User: A tryptophan sits in a loop beside a largely nonpolar, helical patch of bacterial shikimate kinase, the target of this minibinder.

Target: MHIVLGAPGPGKSTVIALVASQLPQWVVLDWDALMKPAGLLAGADIPSTPSTWTTYAALVRTMVESVGPDRVVLFGVQTPDEMVDWPEATWTLLDCADDERQRRLEKRGEHAPGIVEAIEDAATYRRLGIFTIDGTTLTPAQVARNVIERVQSLG

Starting binder: SEEKEREFEEKAEKFQKAAAELFLFLFSISSDDDDDDDDKARKARELAKKKEEVRKKAKEVIDLAIASGMSLNVLFQYLYDLFQLARRRRQ

Folding the sequences together gives this model.
């Protein structure tokens, strides 16, 4: 499977949609995509309810395994250490410079504590030493093209 | 063809229902630290059955999508929409 790791940033949903439209033989998943419908079934708001997170992760993992991990691209915020028992994955980090990340998040109305957390997460991810796409000067379409090229080059 | 599209929708609904049943089961057992060994074994067997059912339904839908030249991403968008609608229509 392919995992695309990225700290919170604008344009992620646009990148996911573009990648999905151009990889019709792949199932392109967002980690968060099932949280709302699963939360309605469970009677809980999953993002704000930490006691549901292990169960939600088990749901997402079962979907990946059932679909076939060799045809999955998963976008998320989970690190390799958090996914030890998952199918073997090729990792890509979507990154951008901290001042550009801050500027984009401010433009979208994000508040200072959330921006600080996103920058700290990005710094943590840079230390993982995984293949990185630097999106500092890229549009969402250009980011998507880089992701598609990586997925297609590795099969 | 319209017949292939109807068959896809039927299989996608079965996959979605199996996934919803799995999630509800996982959620129902997530808090039971007090279970004895027989209860844990029974829940593990039932969990394995539900996972296998999801796997079988996923294979059926994916095989049909491939045979029909469909994008596999329609599977998740379709299931996401049905998953929301199915909760309202289970009554």
């Amino acid at each position: 499977m392919h995992i695309v790791l990225g700290a919170p940033g604008p344009g992620k949903s646009t990148v996911i949609a573009l990648v999905a439209s151009q990889l019709p033989q792949w199932v392109v998943l967002d980690w968060d995509a099932l949280m709302k419908p699963a939360g309605l079934l469970a009677g809980a708001d999953i993002p704000s309810t930490p006691s549901t997170w292990t169960t939600y992760a088990a749901l997402v993992r079962t979907m990946v395994e059932s679909v076939g991990p060799d045809r999955v691209v998963l976008f998320g915020v989970q690190t390799p250490d958090e996914m030890v028992d998952w199918p073997e994955a090729t990792w890509t980090l979507l990154d951008c410079a901290d001042d550009e990340r801050q500027r984009r998040l401010e433009k979208r109305g994000e508040h200072a504590p959330g921006i600080v957390e996103a920058i700290e997460d990005a710094a943590t991810y840079r230390r993982l030493g995984i293949f990185t796409i630097d999106g500092t000067t890229l549009t969402p379409a250009q980011v998507a093209r880089n992701v598609i090229e990586r997925v297609q080059s590795l099969g | 063809s319209e017949e292939k599209e109807r068959e896809f929708e039927e299989k996608a609904e079965k996959f979605q229902k199996a996934a919803a049943e799995l999630f509800l089961f996982l959620f129902s057992i997530s808090s039971d630290d007090d279970d004895d060994d027989d209860d844990k074994a029974r829940k593990a067997r039932e969990l394995a059955k539900k996972k296998e059912e999801v796997r079988k339904k996923a294979k059926e839908v994916i095989d049909l999508a491939i045979a029909s030249g469909m994008s596999l991403n329609v599977l998740f968008q379709y299931l996401y929409d049905l998953f929301q609608l199915a909760r309202r229509r289970r009554q």

What does the evidence rest on?

Reply: Every structure and outcome here is a computed prediction, with no binding measured. Each variant is compared with the reference, the best design so far.

User: Binder Asn73 hydrogen-bonds to the backbone of target Ala20, Trp26 and Val28. Does N73D increase predicted binding, decrease it or leave it unchanged?

Reply: Predicted binding decreases sharply, and no reliable pose emerges. Aspartate lacks the amide's hydrogen-bond donor and probably puts a charge against backbone carbonyls.

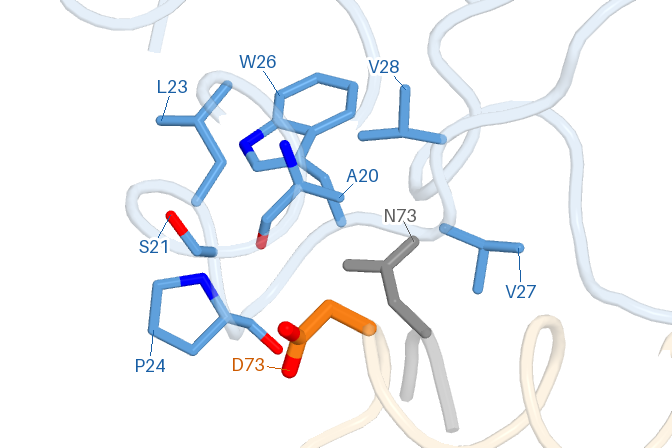
N73D near target Ala20, Trp26 and Val28, with the old side chain gray, the new orange and target residues blue. In every panel, a dashed line is a polar contact in that particular model; the text follows the consensus of the predictions, so the two can differ.

User: My budget covers only improvements. Does I62V qualify, where binder Ile62 touches target Val67 and Arg71?

Reply: It doesn't; predicted binding is flat. Valine keeps both partners, so the extra carbon seems dispensable.

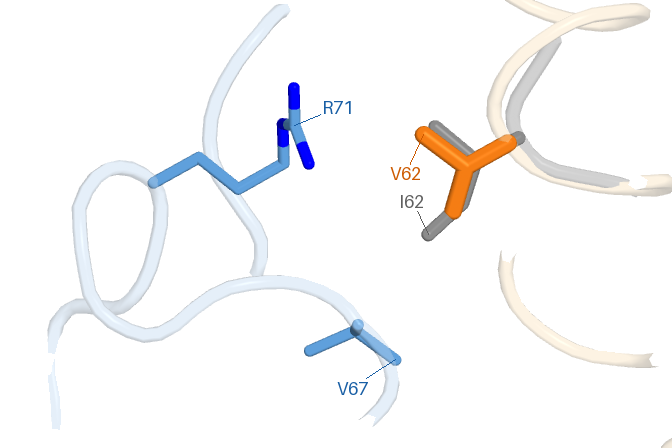
I62V beside target Val67 and Arg71.

User: Binder loop residue Ser71 rests against target Pro24. Predict how S71N affects complex formation.

Reply: It is predicted to be favoured, and this becomes the reference. Asparagine keeps Pro24 and hydrogen-bonds to the target's Ala20 backbone, probably thanks to its longer reach.

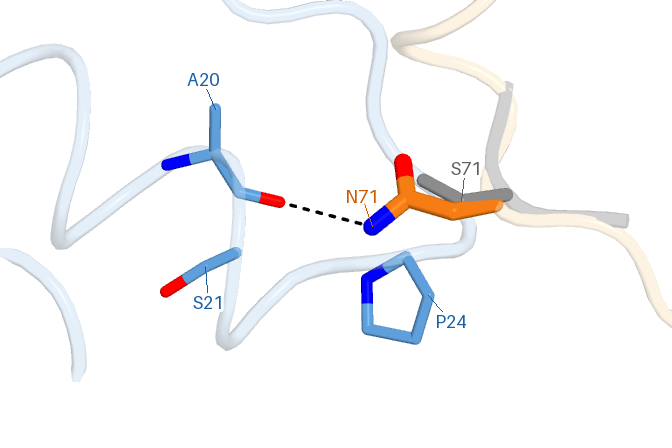
S71N beside target Ala20 and Pro24.

User: Ala19, on the binder's first helix, touches target Met63. Is A19E predicted to bind less well than the reference?

Reply: Yes, predicted binding is much weaker. The pose shifts and glutamate meets target Leu59 instead. This nonpolar patch likely resists a buried charge.

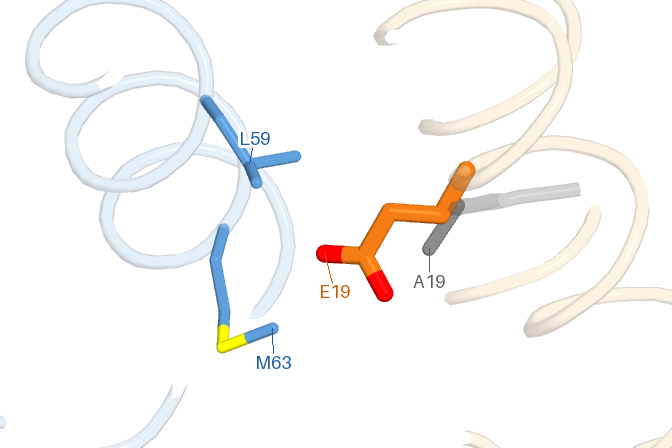
A19E beside target Leu59 and Met63.

User: Classify F15Q, A19V, F23Y and F76R together. Binder Phe15 and Ala19 touch target Met63; Phe23 touches Ala38, Leu41 and Leu59; Phe76 touches Leu29 and Ala33.

Reply: Predicted binding decreases greatly, with no dependable pose. Polar groups on nonpolar surface may contribute, but no single edit can be blamed.

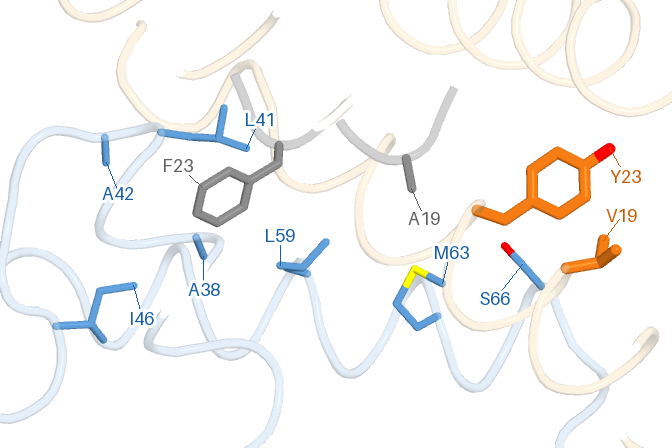
F23Y and A19V laid onto the reference pose, near target Ala38, Leu59 and Met63.

User: Arg87, on the binder's third helix, contacts target Leu40. Does R87A earn a place in my budget?

Reply: It does; predicted binding goes up, making this the reference. Alanine touches both Leu40 and Leu41, though binder Leu79 loses target Met63. A small, uncharged group plausibly suits these leucines better.

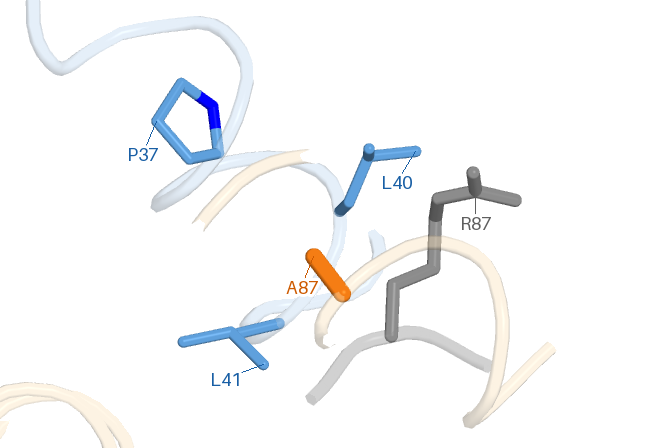
R87A beside target Leu40 and Leu41.

User: Binder Gln84 grazes target Lys36, Pro37 and Leu40. What does Q84P do to complex formation?

Reply: It is predicted to be disfavoured. Proline makes no lasting contact, binder Tyr80 loses Pro37, and Ala87 loses both leucines. Proline probably distorts the third helix.

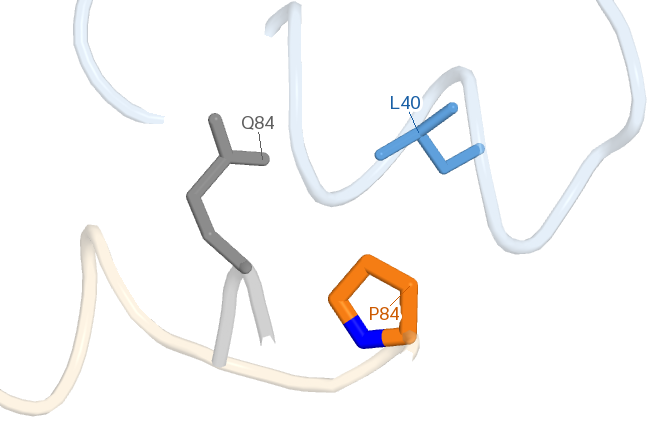
Q84P near target Leu40, with the old binder laid onto the new pose.

User: Binder Phe27 lies against target Ala42, Thr52 and Thr55. Would F27T be expected to bind less well?

Reply: No, comparable binding is predicted, so the reference stands. Threonine only brushes Ala42 and Thr55, while binder Lys51 gains contact with target Thr62. The ring appears optional.

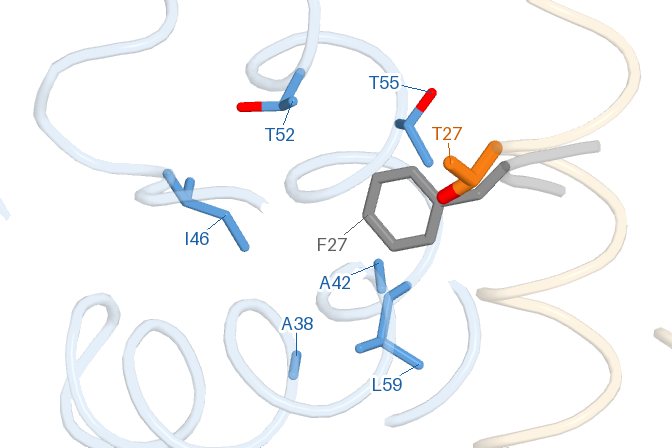
F27T near target Ala42, Thr52 and Thr55.

User: How would you classify F23L, given binder Phe23's contacts with target Ala38, Leu41 and Leu59?

Reply: Essentially unchanged in the prediction. Leucine loses Leu41 but keeps the others, which apparently suffices.

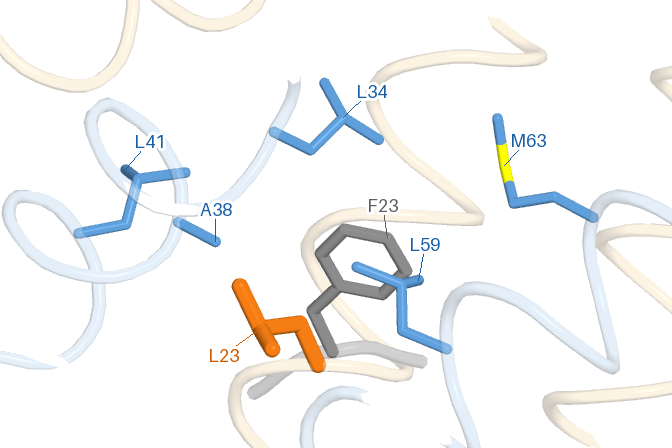
F23L near target Ala38, Leu41 and Leu59.

User: Do L24K, V54P, L72P and F83N together qualify as an improvement? Binder Leu24 touches target Leu41, Val54 skims Ser66, and Phe83 touches Pro37 and Leu41. Leu72 contacts Gln25 and Val27, its backbone hydrogen-bonding to Pro24's.

Reply: They don't; predicted binding falls steeply, without a credible pose. Helical prolines and lost nonpolar contacts are both plausible causes, inseparable here.

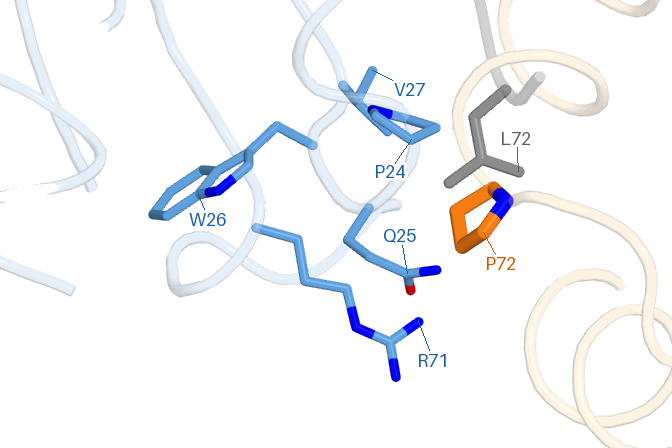
L72P near target Pro24, Gln25 and Val27.

User: Predict complex formation for L72A alone, trimming the binder side chain that meets target Gln25 and Val27.

Reply: It is predicted to be strongly disfavoured. The backbone bond to Pro24 survives, but both side-chain contacts vanish, and binder Asn73 loses its bonds to Ala20 and Trp26. Leucine likely holds its neighbour in position.

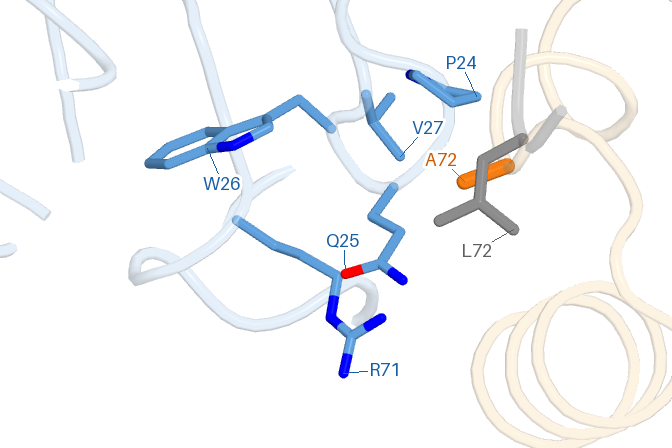
L72A near target Pro24, Gln25 and Val27.

User: Lys51, on the binder's second helix, only skims target Thr62 and Ser66. Would K51H be expected to weaken binding?

Reply: Yes, predicted binding is far weaker. Yet histidine sits against Thr62 and hydrogen-bonds to it, so the contacts don't explain the loss.

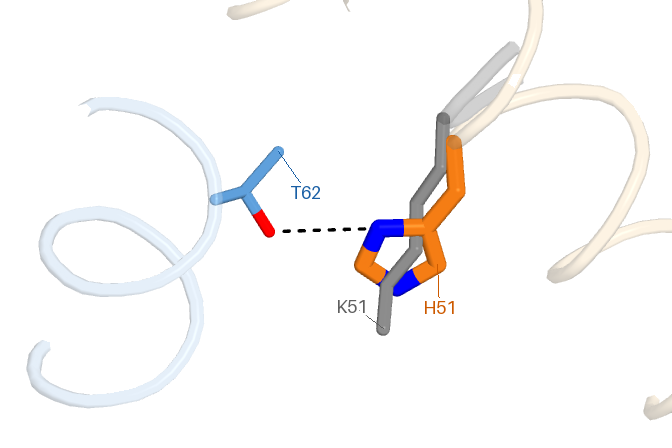
K51H beside target Thr62.

User: Classify F23Y alone, adding a hydroxyl to the binder ring that touches target Ala38, Leu41 and Leu59.

Reply: Predicted binding is about unchanged, and the reference stays. Tyrosine keeps those partners, adds Ala42 and Thr55, and hydrogen-bonds to Ala38's backbone. Shedding the hydroxyl's water may offset that gain.

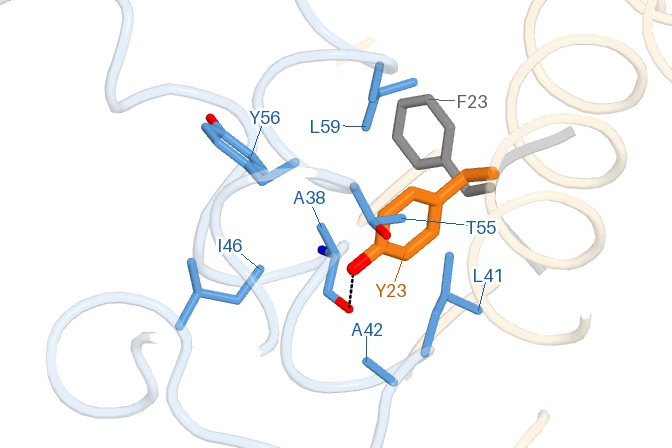
F23Y near target Ala38, Ala42, Thr55 and Leu59.

User: Is the combination A19L, F27M, A58S and I66R worth my budget? Binder Ala19 now only grazes target Met63; Phe27 touches Ala42, Thr52 and Thr55; Ala58 touches Ser66; Ile66 brushes Arg71.

Reply: It is; predicted binding rises, giving a new reference. Leu19 reaches target Leu59, Thr62 and Met63, Met27 keeps the ring's partners, Ser58 just brushes Ser66, and Arg66 hydrogen-bonds to Val67's backbone. Fuller nonpolar packing and the new bond may both help, though no edit is isolated.

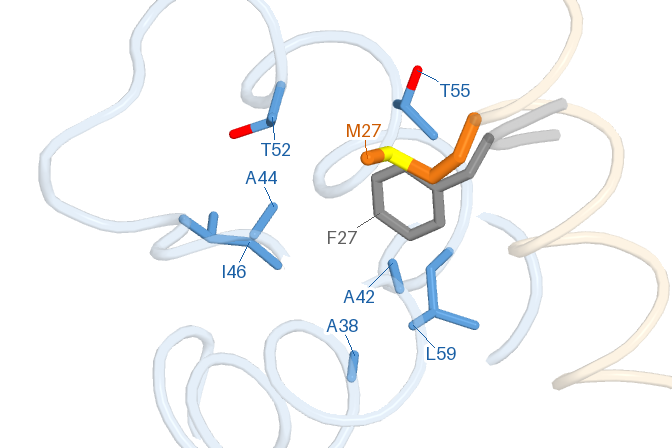
F27M near target Ala42, Thr52 and Thr55.

User: Predict complex formation with L72I, N73Y, F76V and F83N. Binder Leu72 touches target Val27; Asn73 bonds to the Trp26 and Val28 backbone; Phe76 touches Val27, Leu29, Met63 and Val67; Phe83 touches Leu34, Pro37 and Leu41.

Reply: It is predicted to be heavily disfavoured, and the pose moves. Tyr73 lies against target Ile16, Ala17 and Ala20 without those bonds, Ile72 and Val76 make only glancing contact, and Asn83 meets Leu40. The third helix seems to lose its grip, with the blame undivided.

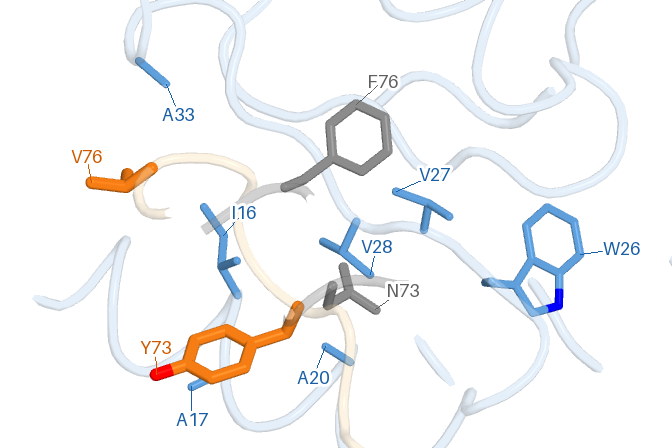
N73Y and F76V near target Ala20, Trp26, Val28 and Ala33.

User: Which design is best overall?

Reply: The one carrying S71N, R87A, A19L, F27M, A58S and I66R, with a confident modelled interface and far better predicted binding than the start.

Final binder: SEEKEREFEEKAEKFQKALAELFLFLMSISSDDDDDDDDKARKARELAKKKEEVRKKSKEVIDLARASGMNLNVLFQYLYDLFQLAARRRQ

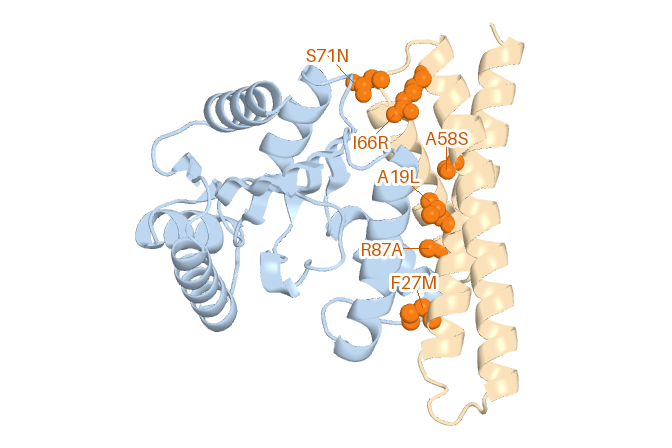
The final complex, target pale blue and binder pale orange, with side chains changed from the start as orange spheres.

User: What does this target want from a binder?

Reply: The predictions favour asparagines at binder positions 71 and 73, bonding to the target backbone at Ala20, Trp26 and Val28, with Leu72 alongside against Val27.

Elsewhere they favour nonpolar cover: binder Leu19 over target Leu59 and Met63, and a small Ala87 by Leu40 and Leu41. Binder Phe76 and Phe83 contact broad nonpolar surfaces, although Leu19 and both rings were only assessed in combinations. Binder position 23 accepts phenylalanine, leucine or tyrosine, and 27 and 62 tolerate smaller side chains.

They argue against acidic residues at binder positions 19 and 73, alanine at 72, proline at 84 and histidine at 51. An extra hydrogen bond alone does not guarantee better predicted binding.